# Designing a minibinder for the Yersinia tail fiber assembly protein

Target sequence: MLIRPVSDNGEWTSPEDIEITKESLIAAANAEKTSLMSHESDMNGALSDEIEGLEDNNDAVPDKLRTDLKAWKQYRVKVKNVDVSLAPDIEWSVAPA

Starting binder sequence: SLTFKEAIRYLIEIAIRIMAIKVETEEQAEKLEELKEIADGDISKSTEEKLENIFKAFPDLGTVLDAIKKLFKRLS

Predicted structure:
Amino acid sequence: MLIRPVSDNGEWTSPEDIEITKESLIAAANAEKTSLMSHESDMNGALSDEIEGLEDNNDAVPDKLRTDLKAWKQYRVKVKNVDVSLAPDIEWSVAPA
Amino acid sequence: SLTFKEAIRYLIEIAIRIMAIKVETEEQAEKLEELKEIADGDISKSTEEKLENIFKAFPDLGTVLDAIKKLFKRLS
């Protein structure tokens, strides 16, 4: 591994600088993945509880609730499968509306 | 490859996305708007102190702030 001097303006990159930058990108990507998973879990739980409450009361369940729940479950799988080691080259799935 | 300033801006954009999910209070909404303004502006060493104050409103993002601060240490 070769170490190069950093220029006065700080734009030159040493092997250490590359590693630090990559570590920072991965740490932030992990924080984003964790936040998206937590948000999905909240939405899944809220929708599941609402559907269950309606069913327990023998009320009709609007189709939108079931469709929304399916979309959030699909989203969870996509986010869970994100490989953060690929940062910054990560394609995040779009969350359900 | 990214320069340190480009990497810092990229991390700020991540923080903006996370904060948008988490925002609950008027103070947090104000701090989120401040962060968006910083992301649109020039990144300098003076930016770090502003970020520390903004992130106080979102304590769950400590790891993102720590990552940003590591990059500021390398900025000359």
């Amino acid at each position: 591994m070769l170490i190069r001097p950093v220029s006065d303006n700080g734009e030159w990159t040493s092997p250490e600088d590359i590693e630090i930058t990559k570590e920072s990108l991965i740490a932030a990507a992990n924080a984003e993945k964790t936040s998206l998973m937590s948000h999905e879990s909240d939405m899944n739980g809220a929708l599941s509880d609402e559907i269950e409450g309606l069913e327990d009361n023998n009320d009709a369940v609007p189709d939108k609730l079931r469709t929304d729940l399916k979309a959030w479950k699909q989203y969870r799988v996509k986010v869970k499968n994100v490989d953060v080691s690929l940062a910054p080259d990560i394609e995040w799935s779009v969350a359900p509306a | 490859s990214l320069t340190f300033k480009e990497a810092i801006r990229y991390l700020i954009e991540i923080a903006i996305r996370i904060m948008a999910i988490k925002v609950e209070t008027e103070e947090q909404a104000e701090k989120l708007e401040e962060l968006k303004e910083i992301a649109d502006g020039d990144i300098s060493k003076s930016t770090e102190e502003k970020l520390e104050n903004i992130f106080k409103a979102f304590p769950d993002l400590g790891t993102v702030l720590d990552a940003i601060k590591k990059l500021f240490k390398r900025l000359s």

All structures and binding outcomes here come from computational prediction; none is measured.

## Ile18 to His

What happens when Ile18, in the binder's first helix, becomes His?

Result: The change is predicted to diminish binding sharply. Ile18 rests against the target's Ala31, Glu32 and Ser35, whereas the His variant cannot be placed reliably. A polar ring is probably a poor substitute for branched hydrocarbon here.

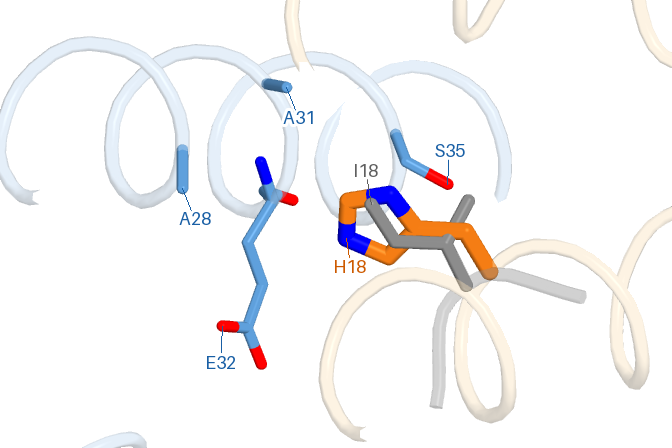
Ile18 to His beside target Ala31, Glu32 and Ser35, with the old side chain gray, the new one orange and target residues blue. The close-ups each come from a single predicted structure, whose polar contacts are dashed; the text counts only contacts that most of the models share.

## Phe4 to Leu

How does Leu compare with Phe4, early in the same helix?

Result: The predicted effect is positive, and this becomes the working design. Both side chains lie against target Asp17, but binder Leu71 now also reaches target Ile20, and binder Arg74 adds packing against Asp17. The smaller residue may let the fourth helix settle closer.

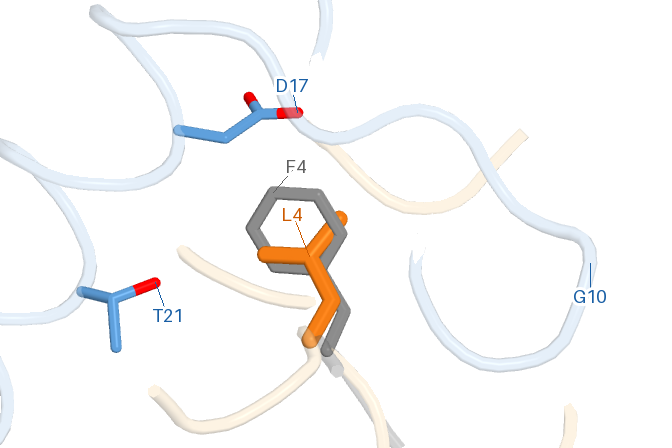
Phe4 to Leu near target Gly10, Asp17 and Thr21.

## Thr3 to Ser and Leu71 to Ile

What follows from Ser3 in the binder's opening loop and Ile71 in its fourth helix?

Result: Predicted binding is about the same, so neither is kept. Ser3 trades packing against target Asp8 for a hydrogen bond to Glu11. Ile71 retains target Thr21 and Ser24 but loses Ile20, and binder Leu2 leaves target Leu25. Gains and losses may cancel.

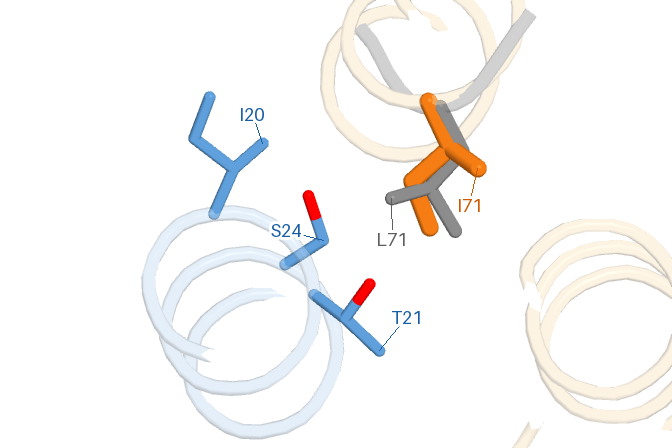
Leu71 to Ile beside target Ile20, Thr21 and Ser24.

## Leu2 to Met and Leu71 to Val

How does the binder fare with Met2 in the opening loop and Val71?

Result: The pair is predicted to boost binding, and both join the working design. Where Leu2 met target Leu25, flexible Met2 lies against Pro88 and makes a backbone hydrogen bond to Thr13. The shorter Val71 loses target Ile20 and only grazes Thr21 and Ser24, while binder Ile21 gains target Leu36. Neither change is tested alone, so the credit cannot be divided.

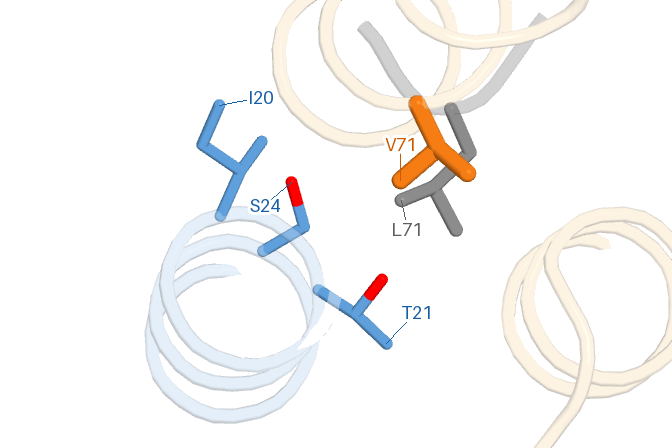
Leu71 to Val beside target Ile20, Thr21 and Ser24.

## Val23 to Ala and Glu30 to Ala

What does Ala do at loop residue Val23 and at Glu30 in the second helix?

Result: The predicted effect is neutral, and both are dropped. Neither position touches the target consistently, before or after.

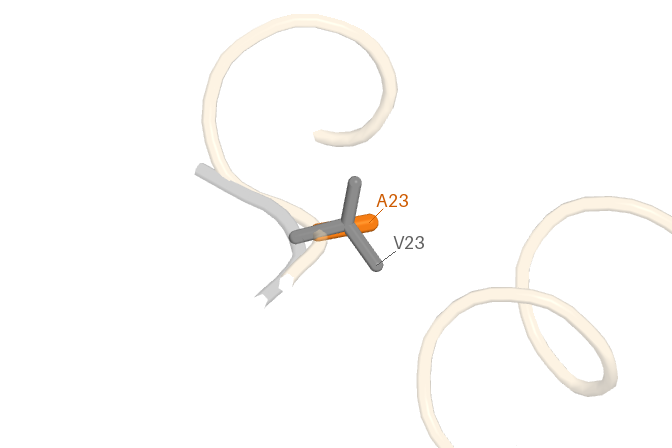
Val23 to Ala, with no target residue close enough to draw.

## Leu75 to Gln

What if Leu75, in the binder's closing loop, becomes polar Gln?

Result: This is predicted to diminish binding and is discarded. Neither residue holds a lasting target contact, yet binder Leu4 loses target Asp17. Leu75 may help position the neighboring helices, though the contacts do not establish this.

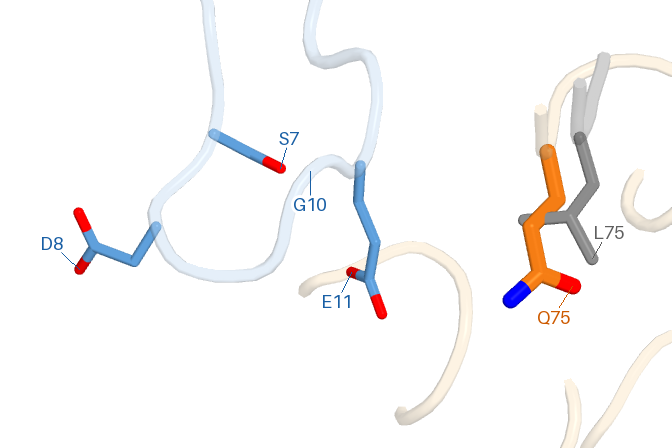
Leu75 to Gln near target Ser7, Asp8, Gly10 and Glu11.

## Ser44 to Asp

Does a negative charge at binder loop position 44 matter?

Result: Predicted binding hardly moves, and Ser44 stays. Neither Ser nor Asp engages the target.

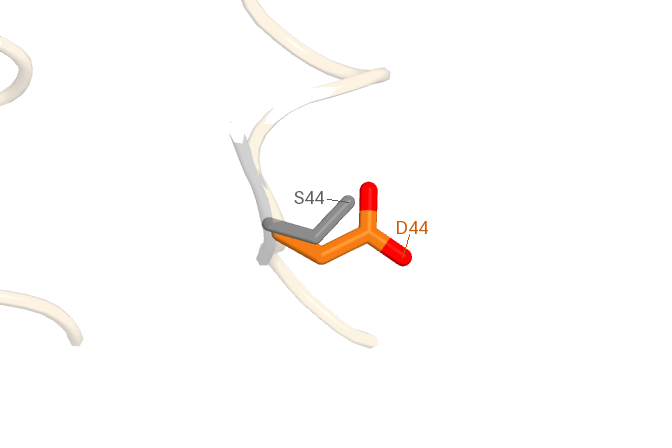
Ser44 to Asp, with no target residue within drawing range.

## Lys5 to Tyr and Val71 to Met

What comes of Tyr5 in the first helix together with Met71?

Result: The predicted effect is negative, and neither is adopted. Tyr5 packs against target Asn9 and Gly10, where Lys only brushed Asn9, and Met71 settles onto target Thr21. Further contacts form with target Ala27, Ala28 and Glu32. However, binder Leu4 loses Asp17, Leu11 loses Ser24, and Tyr10 loses its hydrogen bond to the target's Pro88 backbone. The added bulk may unseat the first helix.

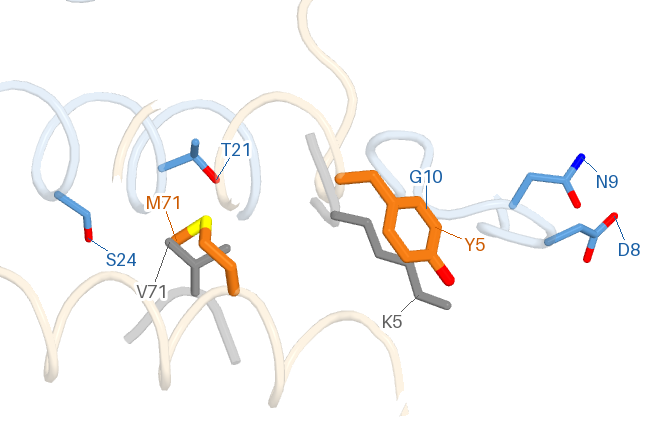
Lys5 to Tyr and Val71 to Met near target Asn9, Gly10, Thr21 and Ser24.

## Thr3 to Ser and Thr47 to Ile

How does Ser3 fare alongside Ile47 in the third helix?

Result: No real difference is predicted, so both threonines remain. Thr3 now rests against target Gly10, whereas Ser3 just skims Glu11. Position 47 has no sustained target contact either way.

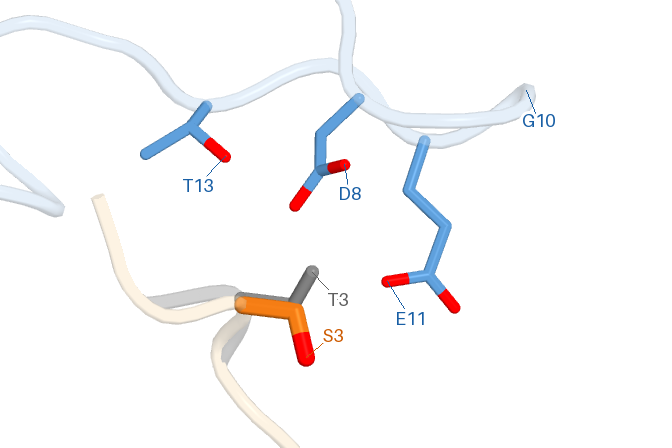
Thr3 to Ser near target Asp8, Gly10, Glu11 and Thr13.

## Leu61 to Met

What does Met do in place of Leu61, in the loop before the fourth helix?

Result: The variant is predicted to bind about as well and is not kept. Neither side chain settles against the target, although binder Thr63 gains packing with target Ala27.

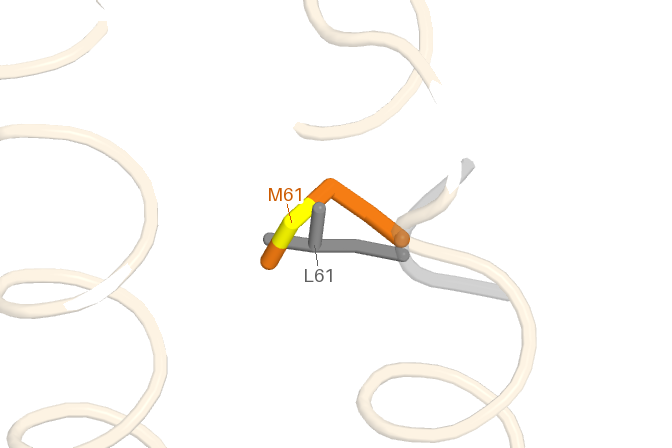
Leu61 to Met, with no target residue near enough to show.

## Leu4 to Phe and Arg17 to Glu

What happens when the first helix regains Phe4 and takes Glu17?

Result: Together they are predicted to diminish binding, so Leu4 and Arg17 stay. Phe4 still meets target Asp17, but binder Glu17 cannot reproduce Arg17's salt bridge with target Glu32. The binder shifts, gaining target Ala27 and Thr21 but losing the Pro88 hydrogen bond, Leu11's contact with Ser24 and Ile21's with Leu36. Charge repulsion is plausible, but Phe4 was already less favored and may share the blame.

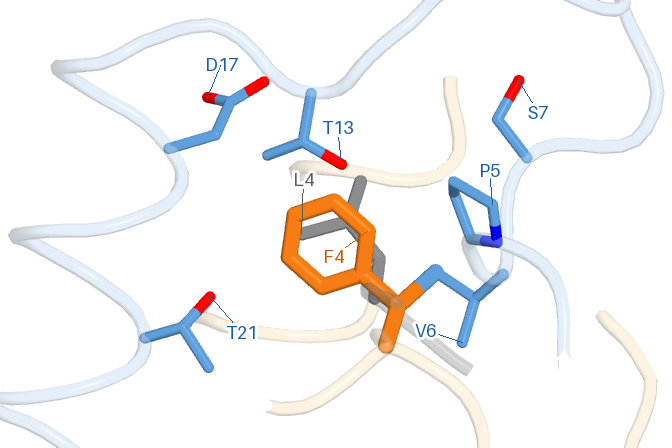
Leu4 to Phe near target Pro5, Thr13, Asp17 and Thr21.

## Thr63 to Val

What if Thr63, in the fourth helix, swaps its hydroxyl for a methyl?

Result: The predicted effect is negligible, and Thr63 remains. A glancing contact with target Ala31 gives way to an equally faint one with Ala27.

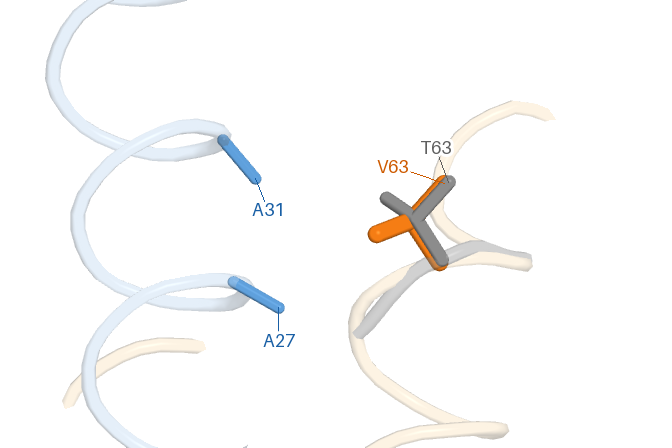
Thr63 to Val beside target Ala27 and Ala31.

## Ala39 to Lys

How does a long, positive Lys compare with Ala39 in the second helix?

Result: Predicted binding holds level, and the change is left out. Neither residue makes a persistent target contact.

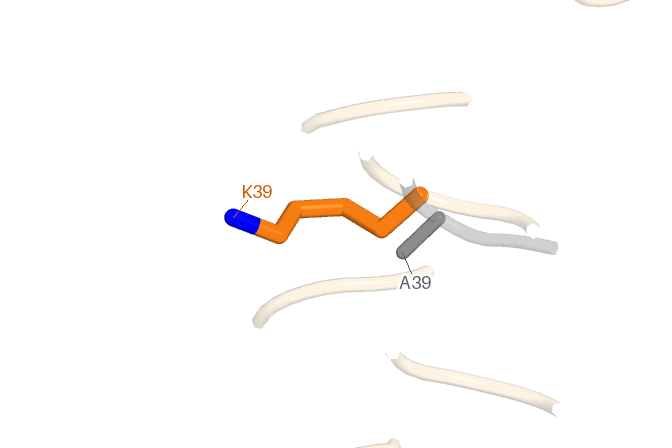
Ala39 to Lys, with no target residue close enough to appear.

## Thr3 to Ser

What does Ser3 do by itself?

Result: Its predicted effect is neutral, and Thr3 is retained. Packing moves from target Gly10 to Glu11, suggesting that either small hydroxyl side chain suits this loop.

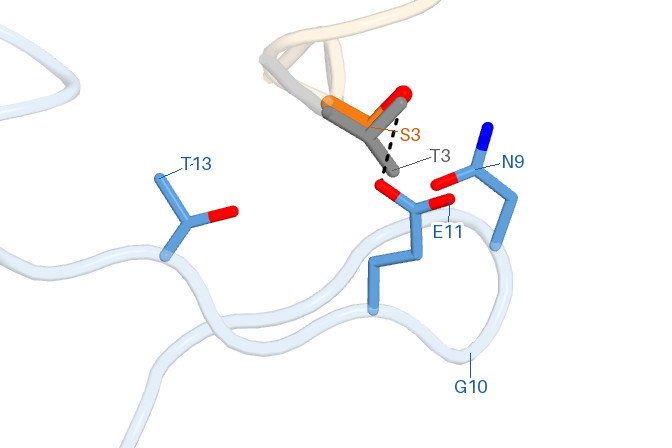
Thr3 to Ser near target Asn9, Gly10, Glu11 and Thr13.

## Lys5 to Tyr and Arg74 to Trp

What follows from aromatic residues at position 5 and at position 74 in the fourth helix?

Result: The predicted effect is strongly negative, and both are rejected. Trp74 keeps target Ile20 but forfeits Arg74's salt bridges to Glu16 and Asp17, while Tyr5 finds no stable partner. The binder moves, gaining target Ala27 and Ala28 but losing first-helix contacts with Asp17, Ser24 and the Pro88 backbone.

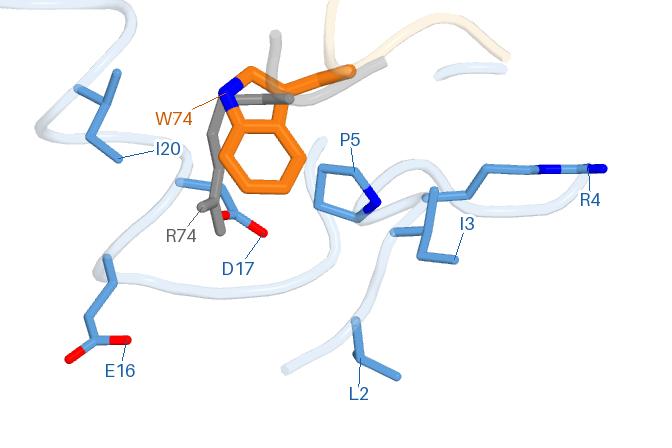
Arg74 to Trp near target Glu16, Asp17 and Ile20.

## Ile14 to His and Ile21 to Thr

How does the first helix fare with these two more polar residues?

Result: The pair is predicted to diminish binding greatly and is set aside. His14 keeps target Ala28 and Glu32, adding Ala29 and a hydrogen bond to Glu32. Thr21 gives up Ile21's packing with target Leu36 and His39 and scarcely reaches Ser35. The new bond apparently cannot offset the lost nonpolar surface, though either change could be responsible.

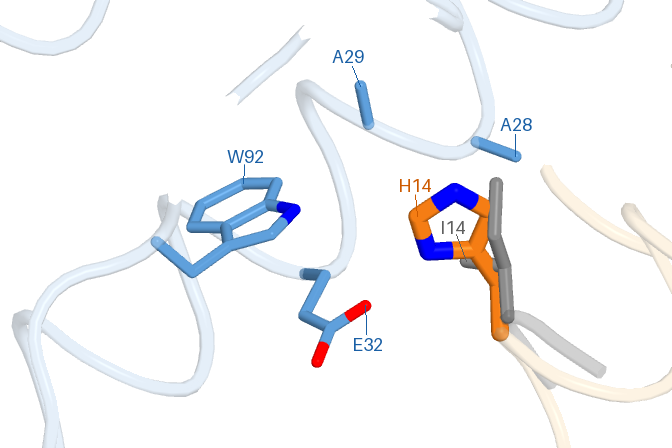
Ile14 to His near target Ala28, Ala29, Glu32 and Trp92.

## Arg74 to Trp

What does Trp74 do by itself?

Result: The predicted effect is large and negative, so Arg74 stays. Trp packs against target Asp17 and Ile20 but has no charge to pair with Glu16 and Asp17. Binder Val64 gains target Ala28, while Leu4 loses Asp17 and Tyr10 loses its Pro88 hydrogen bond. This change suffices for a steep decline without Tyr5, probably because the salt bridges anchor the binder.

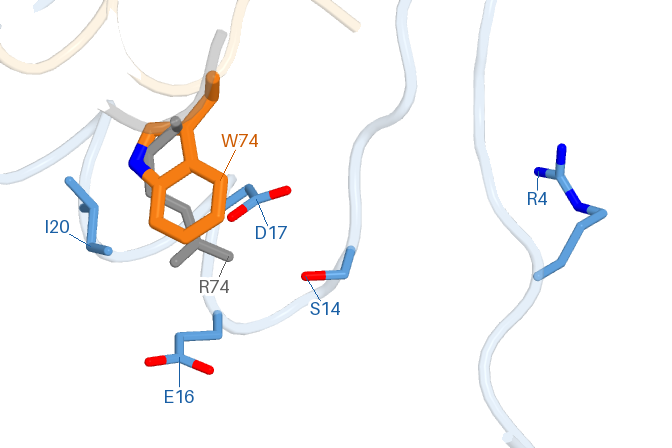
Arg74 to Trp near target Arg4, Glu16, Asp17 and Ile20.

## What the target wants from a binder

The best design carries Leu2 to Met, Phe4 to Leu and Leu71 to Val. It is predicted to bind better than the start, with a confidently modelled interface.

Final binder sequence: SMTLKEAIRYLIEIAIRIMAIKVETEEQAEKLEELKEIADGDISKSTEEKLENIFKAFPDLGTVLDAIKKVFKRLS

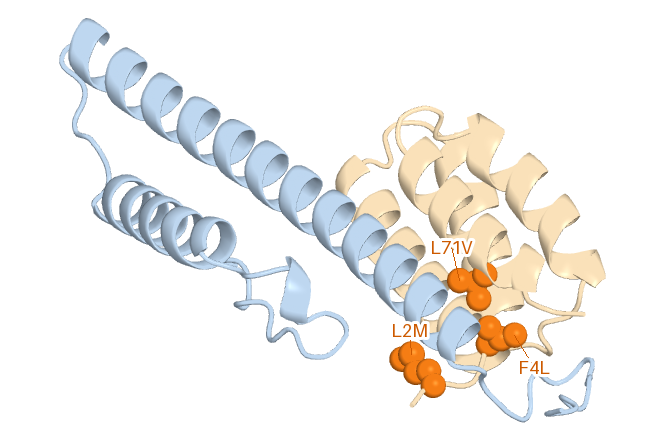
The final complex, with the target pale blue, the binder pale orange and side chains that differ from the start as orange spheres.

The predictions favor a largely nonpolar first helix, with binder Leu11, Ile14, Ile18 and Ile21 lying along the target helix from Ser24 to His39. Positive side chains complement the target's acids: binder Arg74 pairs with Glu16 and Asp17, and binder Arg17 with Glu32. Binder Tyr10 hydrogen-bonds to the target's Pro88 backbone, a link missing from several variants predicted to be weaker, and binder Ala67 makes a backbone hydrogen bond to target Ser24.

Within the binder, the predictions prefer Leu over Phe at position 4, Met2 and Val71 as a pair, and Leu over Gln at 75. The substitutions tried at 3, 23, 30, 39, 44, 47, 61 and 63 make little difference. They argue against polar replacements in the row of isoleucines, most clearly His18, and against trading Arg74's charge for aromatic bulk.